The target was a double-stranded RNA-binding domain (DRBM) of human double-stranded RNA-specific adenosine deaminase: SPVTTLLECMHKLGNSCEFRLLSKEGPAHEPKFQYCVAVGAQTFPSVSAPSKKVAKQMAAEEAMKALHG

The starting binder was an antibody Fv: VH: QVQLVQSGAEVKKPGSSVKVSCKASGYTFTTNNISWVRQAPGQGLEYLGIIFRLPGKANYNEKFKGRVTITADKSTSTAYMELSSLRSEDTAVYYCARGDEDSVDDDDAFAVWGQGTMVTVSS VL: DVVMTQSPLSLPVTLGQPASISCRSSQSFDDDNGDLGLYWFQQRPGQSPRRLIYEVSKRDSGVPDRFSGSGSGTDFTLKISRVEAEDVGVYYCMQDMTFPDTFGQGTKLEIK

Here is the predicted structure of the unmutated complex.
Amino acid sequence: SPVTTLLECMHKLGNSCEFRLLSKEGPAHEPKFQYCVAVGAQTFPSVSAPSKKVAKQMAAEEAMKALHG
Amino acid sequence: QVQLVQSGAEVKKPGSSVKVSCKASGYTFTTNNISWVRQAPGQGLEYLGIIFRLPGKANYNEKFKGRVTITADKSTSTAYMELSSLRSEDTAVYYCARGDEDSVDDDDAFAVWGQGTMVTVSS
Amino acid sequence: DVVMTQSPLSLPVTLGQPASISCRSSQSFDDDNGDLGLYWFQQRPGQSPRRLIYEVSKRDSGVPDRFSGSGSGTDFTLKISRVEAEDVGVYYCMQDMTFPDTFGQGTKLEIK
């Protein structure tokens, strides 16, 4: 998964990595979770999704694009 | 080891305000999202709200509409919860809590709890 | 708000016997979401709550393996395979999948 790939990459580089919940909103039938990845002092673009799992996967993809791009 | 250390017990009169502090310490992260929960004597747990470290914004349980304010001070690694217009029903132990930093599997929810702060509202 | 309903509210158990606590949500949670924010906490007498289980079934570090969580949809269960004296306390389920986070009423576990 993108999350596992990011964590393995950060471990190899000796970097700490964190998924940060930036907001939790919306009615119960349409929840919205906003996450970003942080590596040390650097933050990567945030994403929003209707589930925590999807939001974390998308945030990991954003971080990997920025790190490998 | 991460610890959350809360301010001491308070006795308050109805109509006043209380501000409880929650200081994070340890050699791990000290600036995670902080949630607040209370427990009236002999009762269950009641969620008050959360402060999101980035962007420094709080979200509150509607049941406390306009009476609760949650803030944080990054320079001292301290979060605060202020409850105004106190009533006898607000007598409770107030807890702060946070998740395990860097853990993807636990959603940063309630992994570490403060020791609690007893707030007694009496005339 | 999503209502979390626990049963039983009082649970006397003979030392060494199994215990089971049910938590039912007023809203069904989709298993395809992957990160079900369903938690179990233990509060021993005079102490702060302690997280036991996150994501329905994952035990926190230091939690004995006699504790297990399971469930899906609206029905979730905490099981203790063999109750020990140190397990006395109140157990709470909680959801954080929608705001506000909500707790069950608590189940008081006692040794009879």

The site centred on the target strand from Glu18 to Lys24, the following loop at Ala28, and helical residues including Leu7 and Lys52. The heavy chain lay along the strand, while the light chain reached the loop and paired aspartates with Lys24 and Lys52. Heavy- and light-chain residues carry the prefixes H: and L:, target residues carry none, and numbering is sequential along each chain. All structures and binding effects here were computed, not measured, and may be mistaken.

Round 1 tried H:Phe52→Val/H:Arg53→His/H:Leu54→Phe in CDR-H2, and predicted affinity fell. H:Phe52 had lain across Leu21, Leu22, Ser23 and Lys24, whereas valine reached only the leucines. Histidine gave up the arginine's salt bridge to Glu18, along with its like-charge approach to Arg20, and position 54 stayed against Arg20. Poorer coverage of the strand was a plausible cause, though not an isolated one. The starting design remained the template, the best so far.

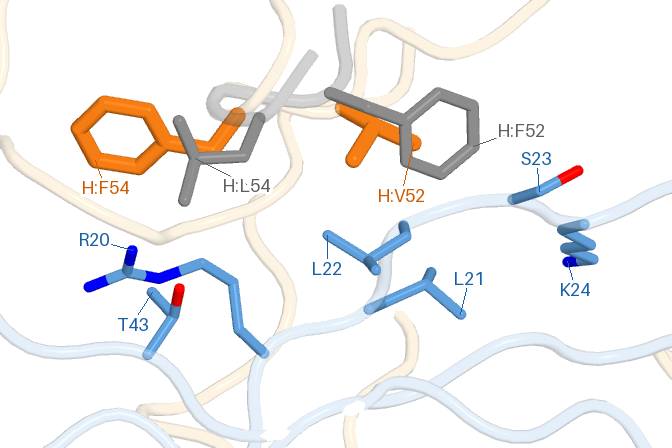
H:Phe52→Val and H:Leu54→Phe beside Arg20 to Lys24, with old side chains gray, new ones orange and target residues blue. Only one of the repeated predictions is pictured each time, with dashes for its possible hydrogen bonds; the text goes by what most predictions agree on, which may be fewer bonds.

Round 2 made the single edit L:Thr98→Ala in CDR-L3, which improved predicted binding and entered the template. Both side chains rested on Ala28. That residue's methyl group offers a hydroxyl no partner, so a nonpolar neighbour may have suited it better.

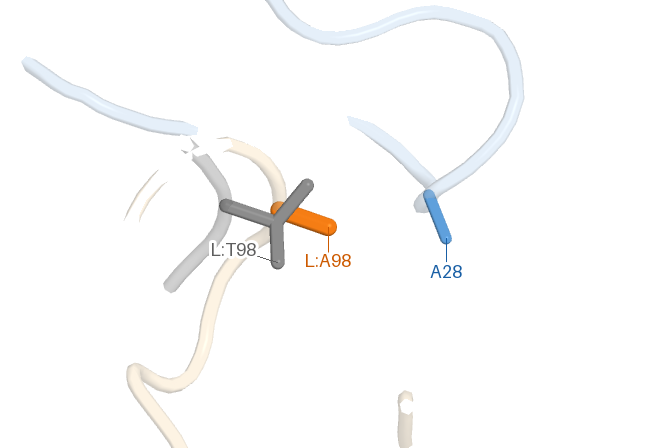
L:Thr98→Ala next to Ala28.

With H:Phe52→Asn/H:Glu101→Met/H:Val104→Thr in round 3, predicted binding was reduced. Asparagine kept only Leu22 and Ser23 from the ring's footprint, methionine merely grazed Phe19 and Leu21, and threonine held Leu7 but let go of Phe19. The Fv also shifted, and L:Gln27 lost Ala28. Making two hydrophobic contact residues polar probably hurt, and the edits were dropped.

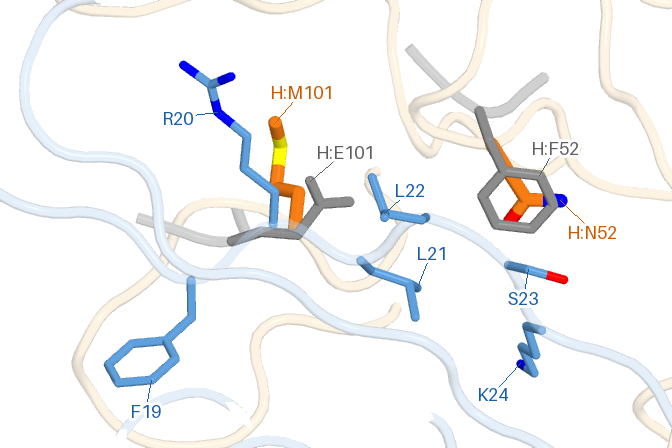
H:Phe52→Asn and H:Glu101→Met along Phe19 to Lys24.

Round 4, H:Asp108→Gln in CDR-H3, left predicted binding essentially unchanged and was not kept. The neutral amide lost a salt bridge to Lys52. Either that bridge was dispensable or new contacts compensated, such as one between H:Lys57 and Glu25.

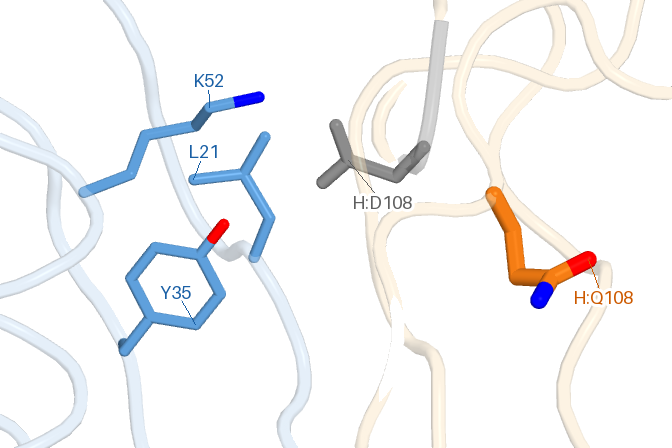
H:Asp108→Gln with Leu21, Tyr35 and Lys52.

In round 5, H:Val104→Phe/L:Gly34→Asp, predicted affinity held about level. Valine's packing against Leu7 and Phe19 gave way to a main-chain hydrogen bond with Phe19, while the new aspartate only brushed Lys53. H:Asp105 gained a salt bridge to Lys56 as H:Asp108 lost its own to Lys52. These trades seemed to cancel, and the template stood.

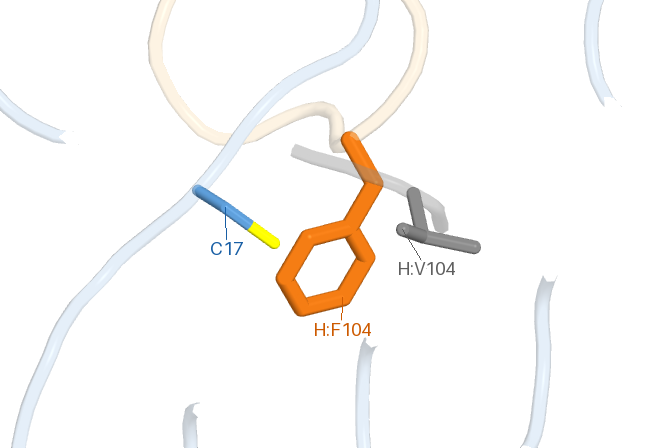
H:Val104→Phe near Cys17, with the old binder superimposed on the new pose.

Round 6 introduced H:Arg53→His/H:Ala109→Pro, with no real change in predicted binding. Histidine removed a positive charge from beside Arg20 but found no lasting contact, and position 109 had none before or after. Any relief of repulsion brought no net benefit, so neither edit was adopted.

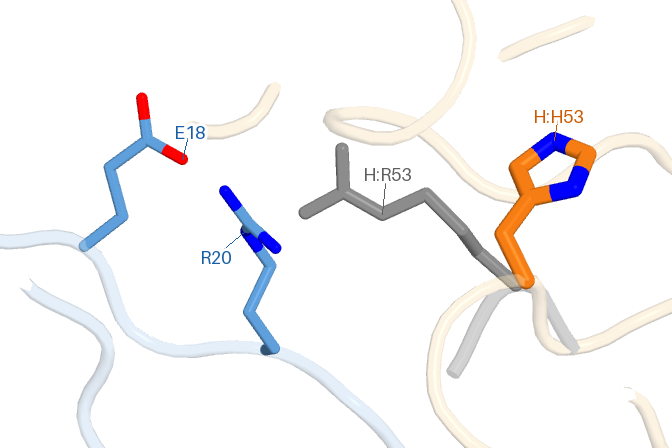
H:Arg53→His near Glu18 and Arg20.

Round 7 paired H:Leu54→Phe/L:Asp32→Glu, and predicted affinity rose. Leucine had touched Leu22 in this template; phenylalanine lay against Arg20, whose long chain and flat guanidinium group make a good partner for a ring. H:Thr31 also gained a hydrogen bond to Glu18. Neither acid at light position 32 engaged the target, making the ring the likelier, though unproven, contributor. Both edits were carried forward.

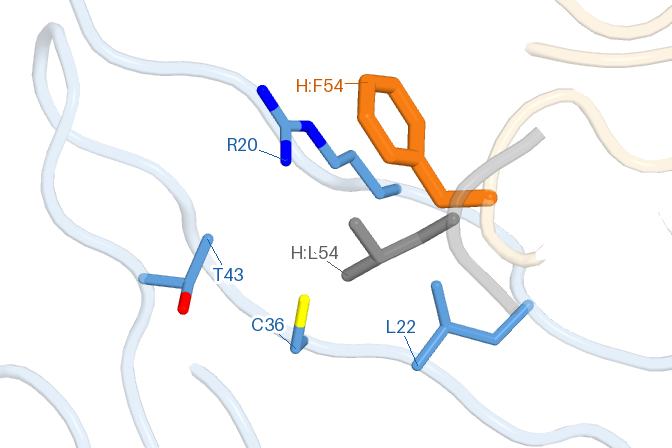
H:Leu54→Phe among Arg20, Leu22, Cys36 and Thr43.

H:Asn33→Phe, alone in round 8, reduced predicted binding and was discarded. This CDR-H1 asparagine had hydrogen-bonded to the backbone of Leu21, whereas phenylalanine could only lean on that residue. The strand's backbone apparently needed a polar partner here, and new hydrogen bonds from H:Thr30 and H:Asn32 did not make up the loss.

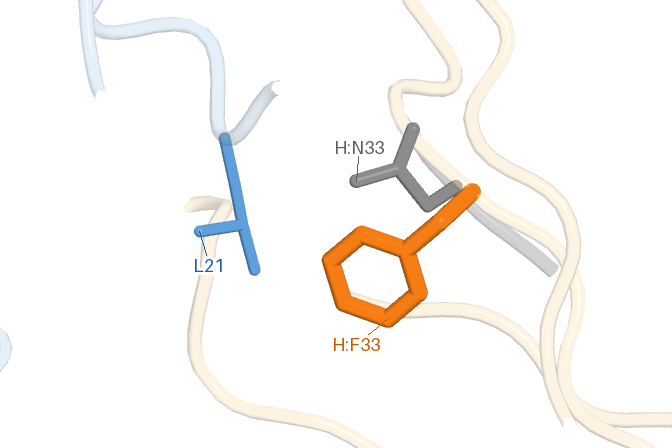
H:Asn33→Phe beside Leu21.

Round 9 combined H:Phe29→Ala/H:Asn59→Gln/L:Gln27→Phe; predicted binding stayed much the same, and the template was retained. Heavy position 29 had no stable contact either way, and H:Gln59 preserved the hydrogen bond to the Lys24 backbone. L:Phe27 surrendered the bond to the Ala28 backbone but covered both Ala28 and His29, perhaps an even exchange.

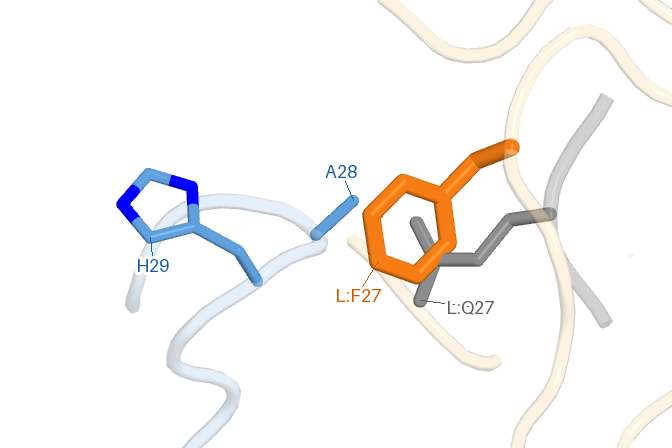
L:Gln27→Phe with Ala28 and His29.

After H:Asp105→Ser/L:Asn33→Asp/L:Phe99→Tyr in round 10, predicted affinity fell. Serine lost a glancing contact with Lys56, and light position 33 exchanged its backbone hydrogen bond to Ser51 for contact with Val54. Tyrosine stayed on Lys24 and Glu25 and added a main-chain bond to Gly26, but the Fv moved and L:Gln27 lost its bond to Ala28. No single edit could be blamed, and none was kept.

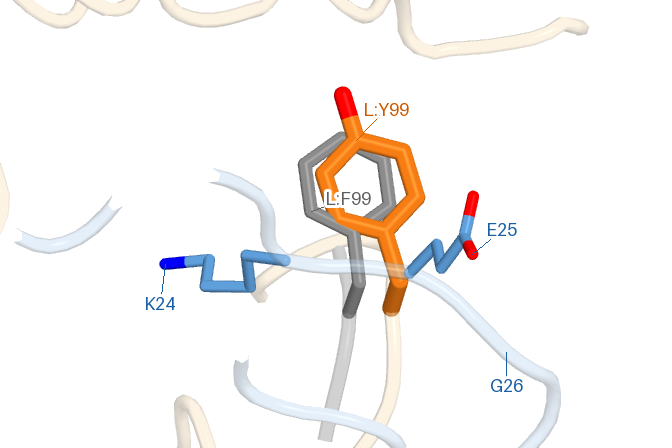
L:Phe99→Tyr beside Lys24, Glu25 and Gly26.

Round 11 tested H:Phe54→Leu/H:Asp100→Pro/L:Ala98→Val, which reduced predicted binding. Leucine still met Arg20 and added Leu22, valine still met Ala28, and position 100 remained without a firm contact. Elsewhere, L:Phe99 came off Lys24. Losing the ring or constraining CDR-H3 with proline might have been responsible, and the template was left alone.

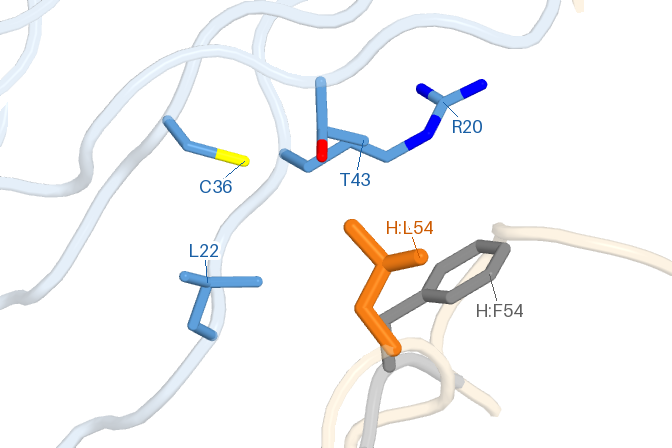
H:Phe54→Leu among Arg20, Leu22, Cys36 and Thr43.

Round 12 took L:Ala98→Val by itself, and predicted binding was effectively unchanged. Valine remained on Ala28 despite a shift in the pose, which pointed to the heavy-chain edits as the trouble in round 11. Because valine is about as large as threonine, it also suggested that round 2 had turned on polarity more than size. Alanine stayed in the template.

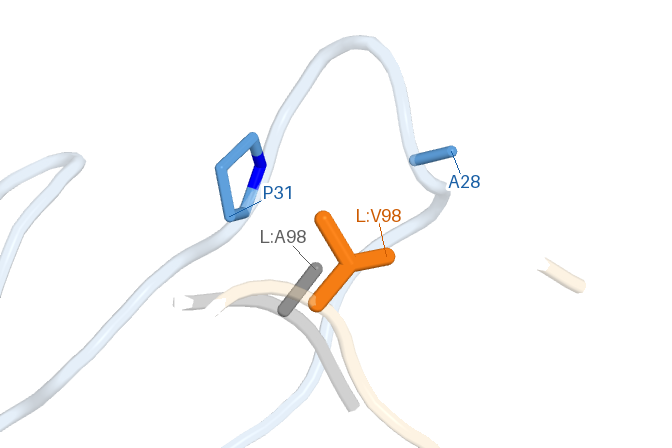
L:Ala98→Val with Ala28 and Pro31.

In round 13, L:Asn33→Ile/L:Phe99→Met lowered predicted affinity and was set aside. Isoleucine kept the bond to Ser51, which used the binder's backbone, while methionine held Lys24 but lost Glu25. A flexible chain may have replaced the broad ring poorly, although the hydrophobic isoleucine could also have carried a cost.

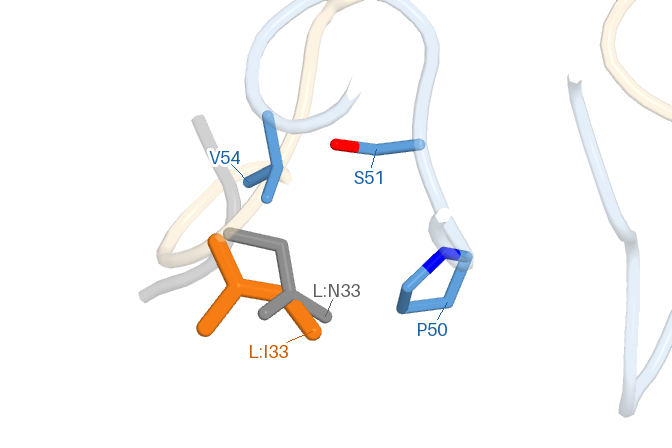
L:Asn33→Ile near Pro50, Ser51 and Val54.

Round 14 brought H:Asn32→Arg/H:Arg53→His/H:Glu101→Asp, and predicted binding improved, making this the new template. None of these positions held a persistent contact before or after. Elsewhere H:Thr31 lost its bond to Glu18 and L:Phe99 left Glu25, so the contacts did not explain the gain.

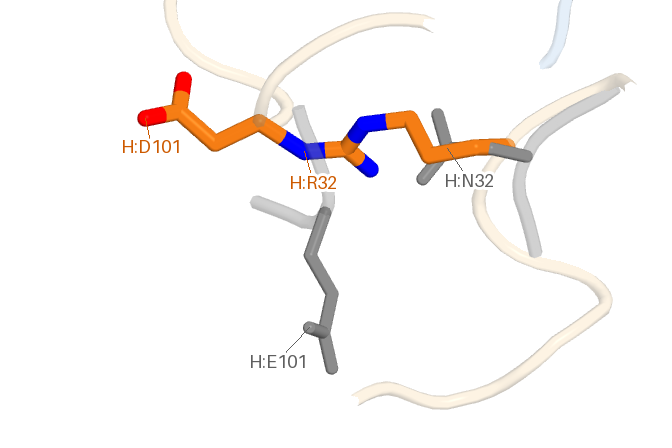
H:Glu101→Asp and H:Asn32→Arg, with no target residue near enough to draw.

With L:Gln27→Leu/L:Asp35→Tyr/L:Met97→Tyr in round 15, predicted affinity fell. Leucine stayed against Ala28 but could not hydrogen-bond to its backbone, L:Tyr35 skimmed Lys53, and L:Tyr97 settled on Pro31. Round 9 had lost the same bond without a net penalty, so leucine's smaller footprint or the bulky tyrosines may have mattered. The edits were rejected.

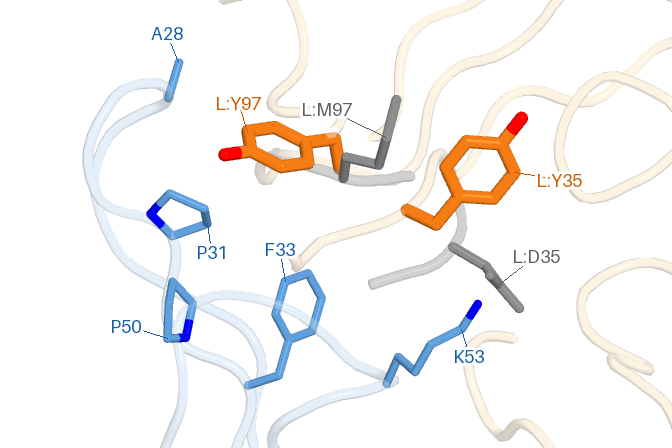
L:Met97→Tyr and L:Asp35→Tyr with Ala28, Pro31, Phe33, Pro50 and Lys53.

The best design overall was the round 14 template, carrying H:Asn32→Arg/H:Arg53→His/H:Leu54→Phe/H:Glu101→Asp/L:Asp32→Glu/L:Thr98→Ala. Its predicted binding was far better than that of the starting Fv, and its interface was modelled with moderate confidence.

Its sequence was: VH: QVQLVQSGAEVKKPGSSVKVSCKASGYTFTTRNISWVRQAPGQGLEYLGIIFHFPGKANYNEKFKGRVTITADKSTSTAYMELSSLRSEDTAVYYCARGDDDSVDDDDAFAVWGQGTMVTVSS VL: DVVMTQSPLSLPVTLGQPASISCRSSQSFDDENGDLGLYWFQQRPGQSPRRLIYEVSKRDSGVPDRFSGSGSGTDFTLKISRVEAEDVGVYYCMQDMAFPDTFGQGTKLEIK

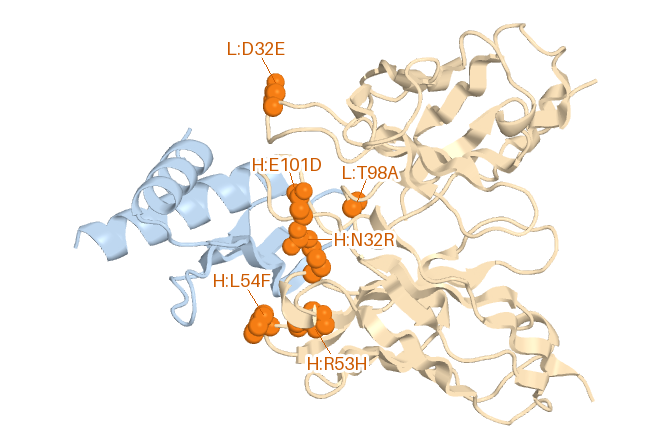
The final complex, with the target pale blue, the binder pale orange and side chains that differ from the start as orange spheres.

Taken together, the predictions favored aromatic cover over the target's strand and polar partners for its backbone. H:Phe52 spanned Leu21 to Lys24, H:Phe54 lay on Arg20 and L:Phe99 on Lys24, while the amides of H:Asn33 and H:Asn59 bonded to the backbones of Leu21 and Lys24. At Ala28 they favored a small nonpolar residue in light position 98, alongside L:Gln27. H:Val104 against Val3 and Leu7, the L:Asn33 backbone at Ser51, and salt bridges from L:Asp96 to Lys52 and L:Asp101 to Lys24 completed the interface, though those two acids were never varied. The clearest thing to avoid was replacing H:Asn33 with a bulky hydrophobe. Designs that lost the ring at heavy position 52 or 54, or changed L:Asn33 and L:Phe99 together, were also predicted to bind less well, but that evidence came only from combined edits.